# Fitting a helical minibinder to SoxR

A single tyrosine is the only aromatic residue at this site on SoxR, a transcriptional regulator of sulfur oxidation from Alphaproteobacteria. It sits on a strand, in a surface that mixes small hydrophobic patches with hydroxyls and charged side chains.

The target sequence: MGGYLALPDGQSLDHGEPQHTDRPAVEDALLPTSALCHEDLQTEARAAADFLKAMGHEGRLLMLYHLCERDCSVTELEKLILSRQAAVSQQLARLRHEKLVTTRREGNQIIYSLADERVREAVLLMQRMFRQPKF

The starting binder, 73 residues long: MKTLAEELAEQIDEFEQADPEDPGFDPEEVLITLYNLGELLEAGKFEVDEELRARFEKALKRLRELEAKAKAQ

The predicted pose of the binder on its target:
């Protein structure tokens, strides 16, 4: 591990240290930064991978593209996506469970929205990367 | 593969048999699914026989009653 402890308060006063010069005594007491950064990167990579897995389906991406433009009911999304009707309801449930969309009820309809700006930014990036220019 | 009518029947079964005290029961997901399937049914995206239609209408009525009771405390 080569682990070091991160110290919240800045433990020391500089200056009393002999030849270890920079910030020597505090540095020796700290957990290794690389070990902490590695664990943080693993946690972030897992979250990002789960996010990408939730988006990694053509039908779900198409629904997210349309939700970038406006909030939609299930029938609006069904009209915009191909006609596998059970798949639309099931894919929306998957997106809701993975927290890529949220819902609100308006009368007898459920209205879907993108969950947050992170989702919008990711969807817009995908659109920009794969959209051909128009002249 | 499961049709929309089959999914509706299963969701109604789950709703009718649900024990509200069961910690595994998630009524919000059932509610959302029933409203979605109801919207698709009203839009003509699938068809149901008369028995399933009556069961669905009864489930919706019960759902609305439960919501009204919760608001009234």
């Amino acid at each position: 591990m080569g682990g070091y402890l991160a110290l919240p308060d800045g433990q020391s006063l500089d200056h009393g240290e002999p030849q270890h010069t920079d910030r020597p005594a505090v540095e020796d007491a700290l957990l290794p930064t690389s070990a902490l950064c590695h664990e943080d990167l693993q946690t972030e990579a897992r979250a990002a991978a789960d996010f990408l897995k939730a988006m990694g389906h053509e039908g779900r991406l198409l629904m997210l593209y349309h939700l970038c433009e406006r909030d939609c009911s299930v029938t609006e999304l069904e009209k915009l996506i191909l006609s596998r009707q059970a798949a639309v309801s099931q894919q929306l449930a998957r997106l809701r469970h993975e927290k890529l969309v949220t819902t609100r009820r308006e009368g007898n309809q459920i209205i879907y929205s993108l969950a947050d700006e992170r989702v919008r930014e990711a969807v817009l990036l995908m659109q920009r990367m794969f959209r051909q220019p128009k002249f | 593969m499961k049709t929309l009518a089959e999914e509706l029947a299963e969701q109604i079964d789950e709703f009718e048999q649900a024990d509200p005290e069961d910690p595994g029961f998630d009524p919000e997901e059932v509610l959302i699914t029933l409203y979605n399937l109801g919207e698709l049914l009203e839009a003509g995206k699938f068809e149901v026989d008369e028995e399933l239609r009556a069961r669905f209408e009864k489930a919706l009525k019960r759902l609305r009653e439960l919501e009204a009771k919760a608001k009234a405390q």

Structures and outcomes here are all computed, so a prediction rather than an experiment settles each comparison. Each candidate is made from the best design so far, the incumbent, and judged against it. Residues belong to the binder unless marked as the target's.

At the start, the binder's second helix supplies most contacts, with N36 hydrogen-bonding to that tyrosine, target Y112.

## The second helix and its flanks

The first candidate, E39I/L40D, is strongly disfavored by the calculation. In the incumbent, E39 hydrogen-bonds to target S73, T75 and Q109, while L40 rests against target V74 and E78. Isoleucine cannot make those bonds, and aspartate may repel target E78, but the candidate has no reliable placement to confirm either idea.

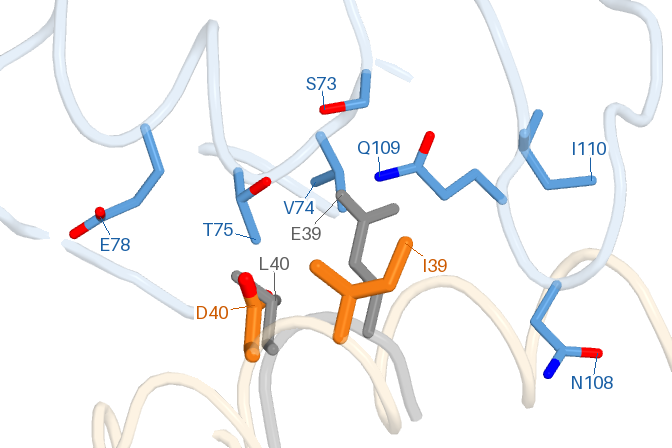
E39I/L40D overlaid on the incumbent's pose near target S73, T75 and E78, with old side chains gray, new ones orange and target residues blue. Each close-up shows one of several predicted models, with close polar atoms joined by dashes; the description keeps to bonds found in a majority of the models.

L4Y/E42R ranks far better and becomes the incumbent. On the first helix, Y4 keeps the leucine's contacts with target Q85 and A86, reaches target V88 and hydrogen-bonds to the backbone of target Q85. On the second, R42 bonds to the backbone of target N108, where glutamate had no lasting partner. Either substitution could account for the gain.

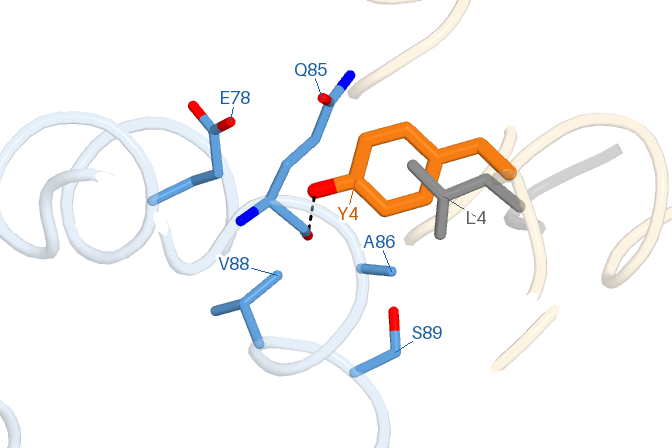
L4Y beside target Q85, A86 and V88.

N36D/L37Y comes out ahead in the prediction and is also carried forward. D36 preserves the hydrogen bond to target Y112 and adds a salt bridge to target R96, which now also bonds to the binder's T33. Y37 lies against target S89, whereas leucine made no consistent contact. Pairing an acid with arginine plausibly helps, though the tyrosine may contribute too.

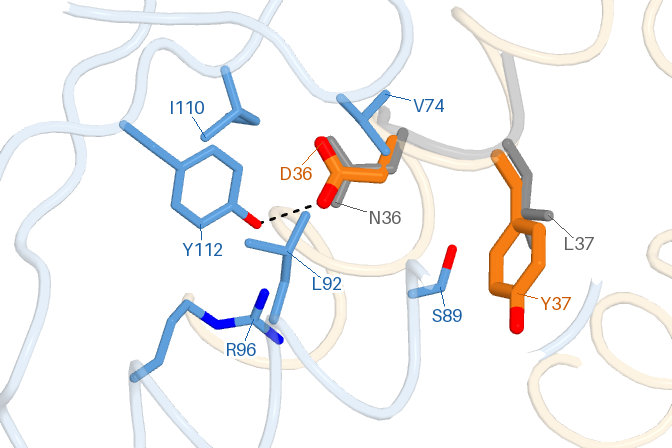
N36D/L37Y with target S89, R96 and Y112.

## From the periphery to the center

D49S/R64E leaves the ranking essentially unchanged and is not kept. Neither the loop position 49 nor the third-helix position 64 holds a steady contact before or after, although Y35 gains a hydrogen bond to target R105.

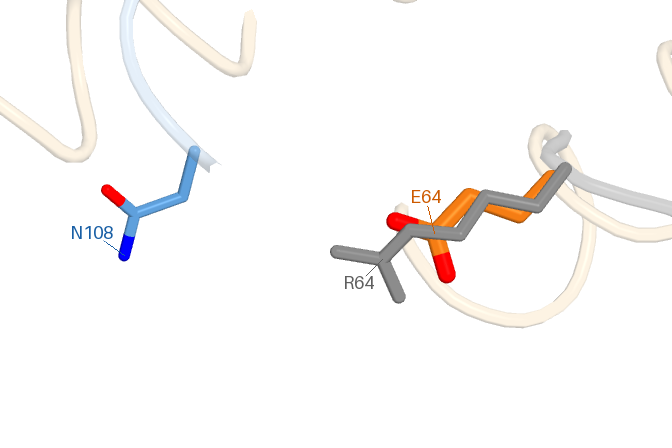
R64E shown with target N108.

L31Y/D36W is predicted to be severely damaging. L31 only grazes target R105, but D36 fits against target V74 and Y112 and pairs with target R96. No dependable pose emerges. A bulky, uncharged tryptophan at 36 is the likelier cause, though it is not tested alone.

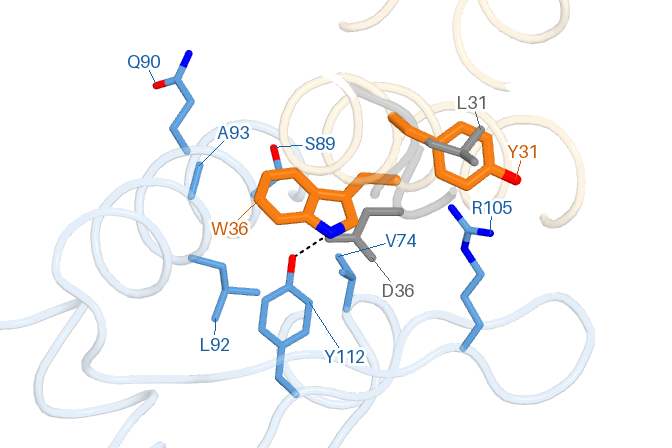
L31Y/D36W among target V74, L92, R105 and Y112.

E7M/K45V is predicted to be tolerated, without displacing the incumbent. On the first helix, M7 exchanges contact with target A86 for target A87 and Q90. In the loop, V45 still touches target E78 but loses the lysine's salt bridge. New hydrogen bonds from Y4 and Y37 may offset that loss.

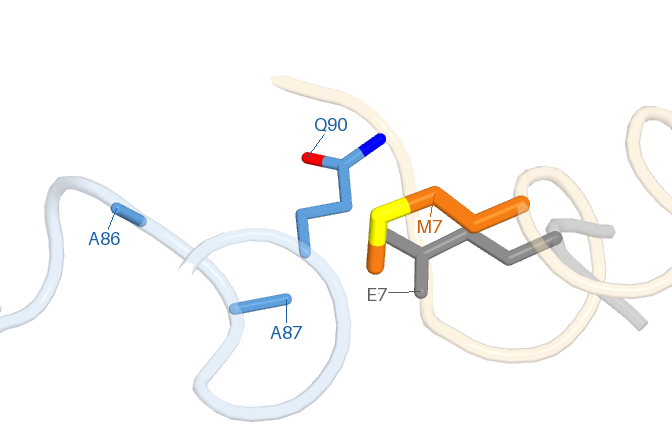
E7M near target A86, A87 and Q90.

K2Q/L40V ranks worse. Position 2 remains at the fringe, but the shorter V40 reaches only target V74, where leucine also covers target T75 and E78. The salt bridge from D36 to target R96 disappears too, suggesting that leucine helps seat the helix.

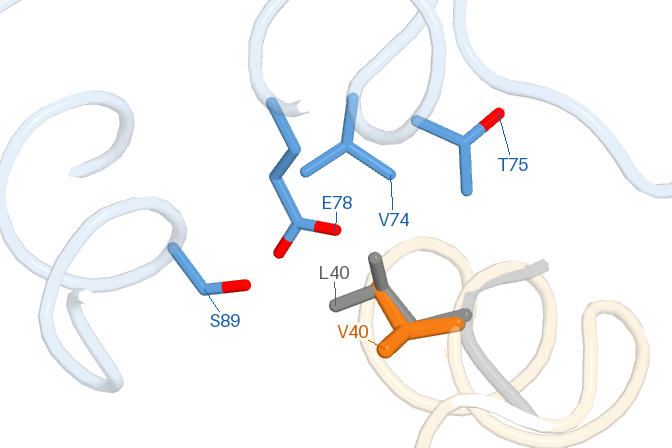
L40V facing target V74, T75 and E78.

## Along the strands and neighboring helices

The calculation puts Y4H/I32W far behind. In the incumbent, Y4 now contacts only target A86, while I32 nestles against target R96 and I110. Tryptophan may be too large there, but the binder cannot be placed with confidence, and the histidine's share is unknown.

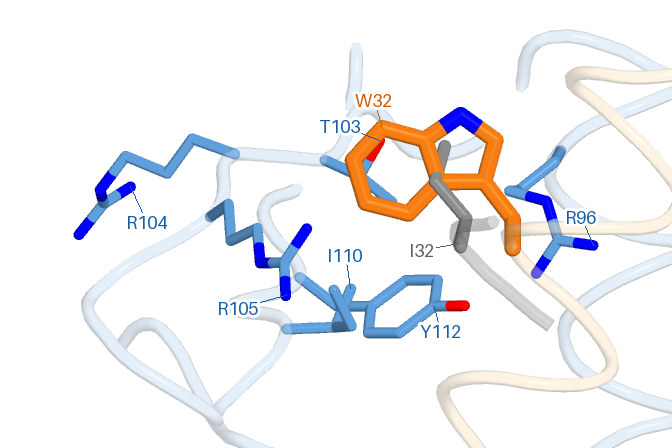
I32W beside target R96, T103 and I110.

E39L/E67Y is predicted to destabilize the complex greatly. It removes the carboxylate that bonds to target S73, T75 and Q109, along with the third helix's salt bridge to target R105. The resulting pose is uncertain. Both candidates with a hydrophobic residue at 39 have fared badly, which suggests this spot needs hydrogen-bond acceptors.

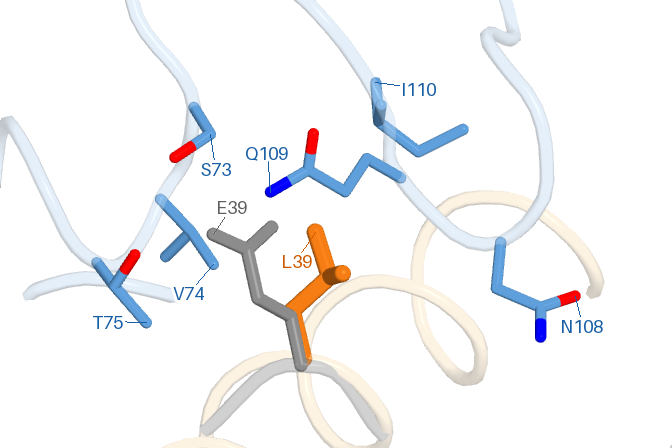
E39L overlaid on the incumbent's pose near target S73, T75 and Q109.

Y37K/A43S ranks much worse. Lysine merely brushes target V74 and S89, replacing the ring's firmer contact with that serine, and S43 loses alanine's faint contact with target T75. The binder shifts, and E39 loses its bond to the backbone of target T75. The ring may help maintain the helix's position.

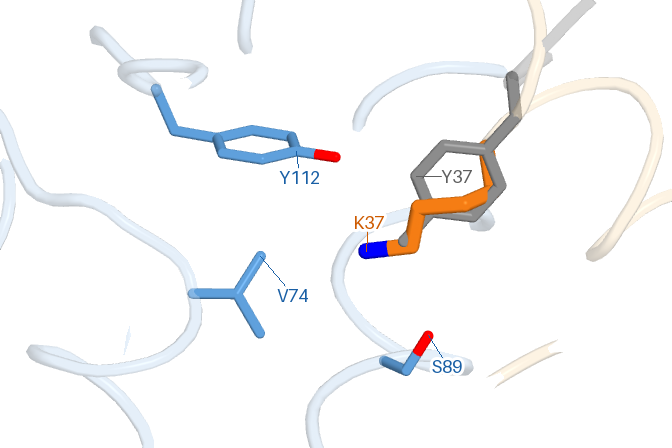
Y37K near target V74, S89 and Y112, with the old binder overlaid on the new pose.

M1L/Y35Q is heavily disfavored. M1 hardly reaches target Q85, whereas Y35 lies across target R105 and I110 on the strands. Losing that broad aromatic surface seems the likelier explanation, though there is no trustworthy pose to inspect.

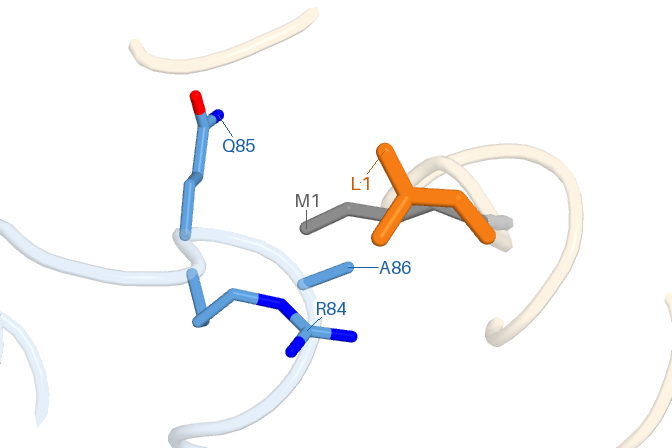
M1L overlaid on the incumbent's pose near target R84, Q85 and A86.

## The rim and the middle of the interface

With M1Q/E7K, the prediction is about level and the incumbent stays. Q1 makes no lasting contact, while K7 hydrogen-bonds to target Q90 and the backbone of target A86. Such bonds at the rim may offer little over bonds to water.

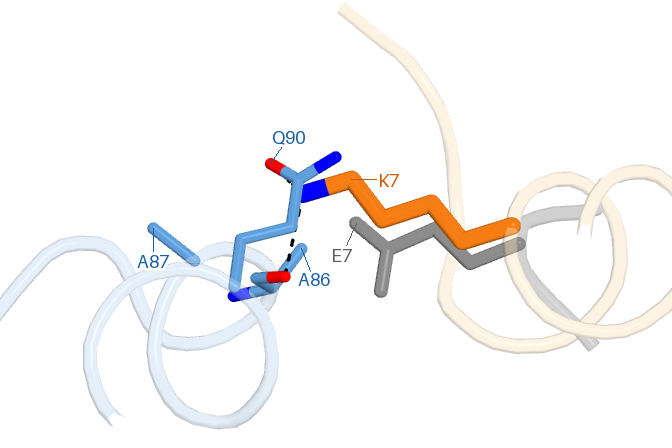
E7K beside target A86, A87 and Q90.

L40R/K45T comes out behind. R40 takes over the salt bridge to target E78 as T45 lets go, and it also bonds to target S89. However, position 40 no longer touches target T75, E39 loses its bond to that residue's backbone, and D36 loses its salt bridge to target R96. The new polar contacts apparently do not repay these losses.

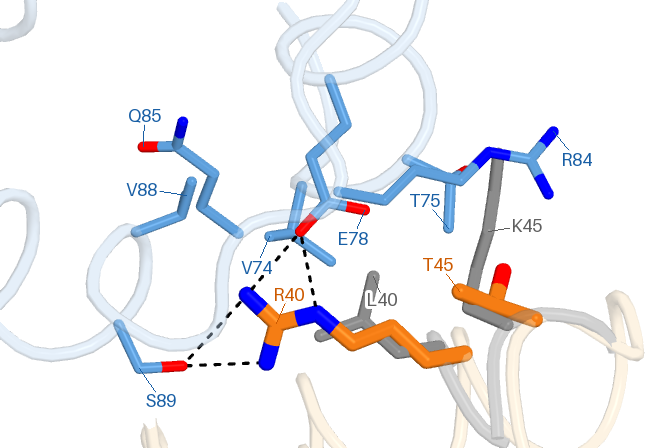
L40R/K45T with target V74, T75, E78 and S89.

Y35I/D36T is predicted to be very damaging. I35 still contacts target R105 and I110 and adds target Q109. T36 keeps the bond to target Y112 but cannot form the salt bridge to target R96. E39 also loses its bonds to target S73 and T75, so the disturbance seems to spread along the helix, despite new bonds from E7 and Y37 to target S89.

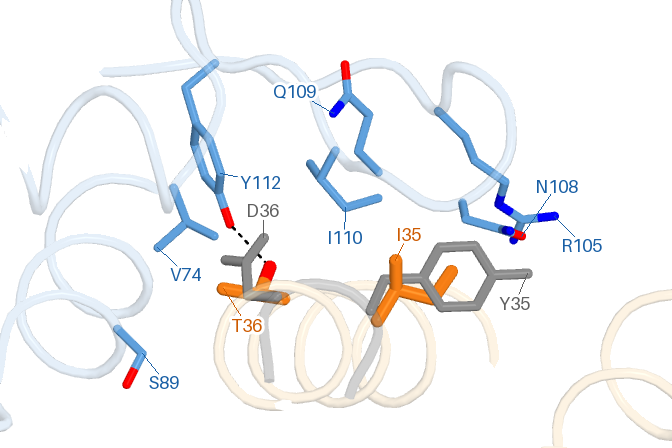
Y35I/D36T among target V74, R105, I110 and Y112.

M1W/E7F makes little difference to the ranking and is set aside. W1 reaches target R84, F7 covers target A86 and Q90, and Y37 gains a bond to target S89. These added contacts do not explain the flat result.

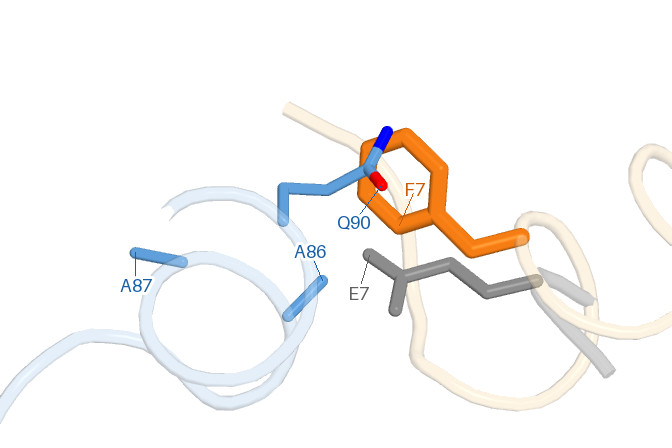
E7F near target A86, A87 and Q90.

I32V/D36L falls far behind in the prediction. V32 retains contact with target R96 and I110. L36 meets target V74, S89 and L92 but gives up the polar links to target R96 and Y112, and T33 loses its bond to target R96. Hydrophobic contact appears a poor replacement for that network.

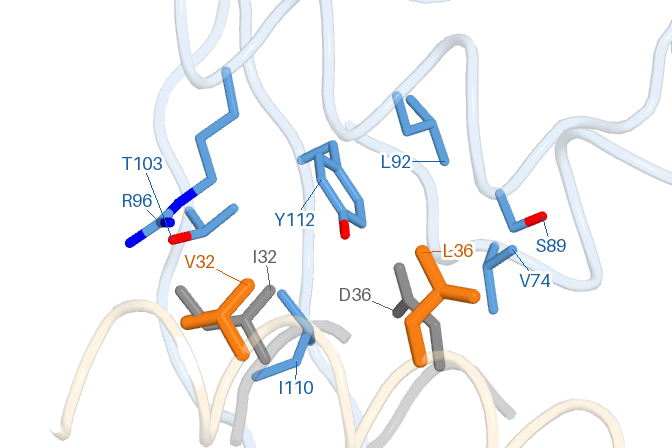
I32V/D36L with target V74, L92, R96 and Y112.

## The interface as a whole

The best design overall is L4Y/N36D/L37Y/E42R, which ranks far better than the start and has a confidently predicted interface.

Its sequence: MKTYAEELAEQIDEFEQADPEDPGFDPEEVLITLYDYGELLRAGKFEVDEELRARFEKALKRLRELEAKAKAQ

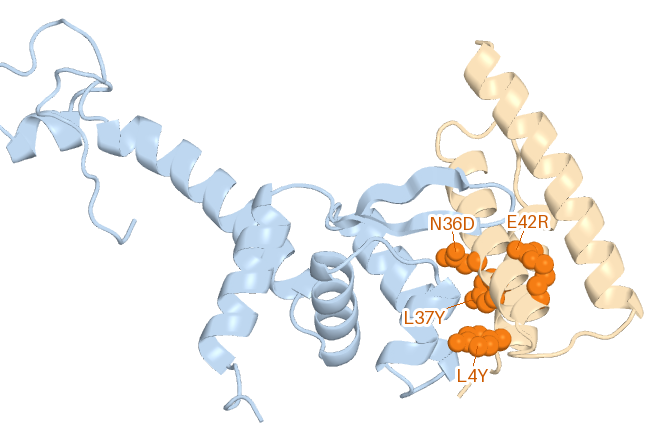
The final complex, with the target pale blue, the binder pale orange and side chains that differ from the start as orange spheres.

The predictions favor a second helix with two acidic anchors: D36 for target R96 and Y112, and E39 for target S73, T75 and Q109. Around them, they favor aliphatic side chains at 32 and 40 and tyrosines at 35 and 37. Y4 and R42 are favored together on the flanks, while E29, K45 and E67 form salt bridges with target R96, E78 and R105, respectively. Because substitutions come in pairs, each position's preference remains an inference.

Positions 1, 7, 49 and 64 accept varied chemistry with no clear predicted gain. The changes to avoid are hydrophobic residues at 39, leucine, threonine or tryptophan at 36, shorter or charged residues at 40, and probably extra bulk at 32 or loss of the rings at 35 and 37.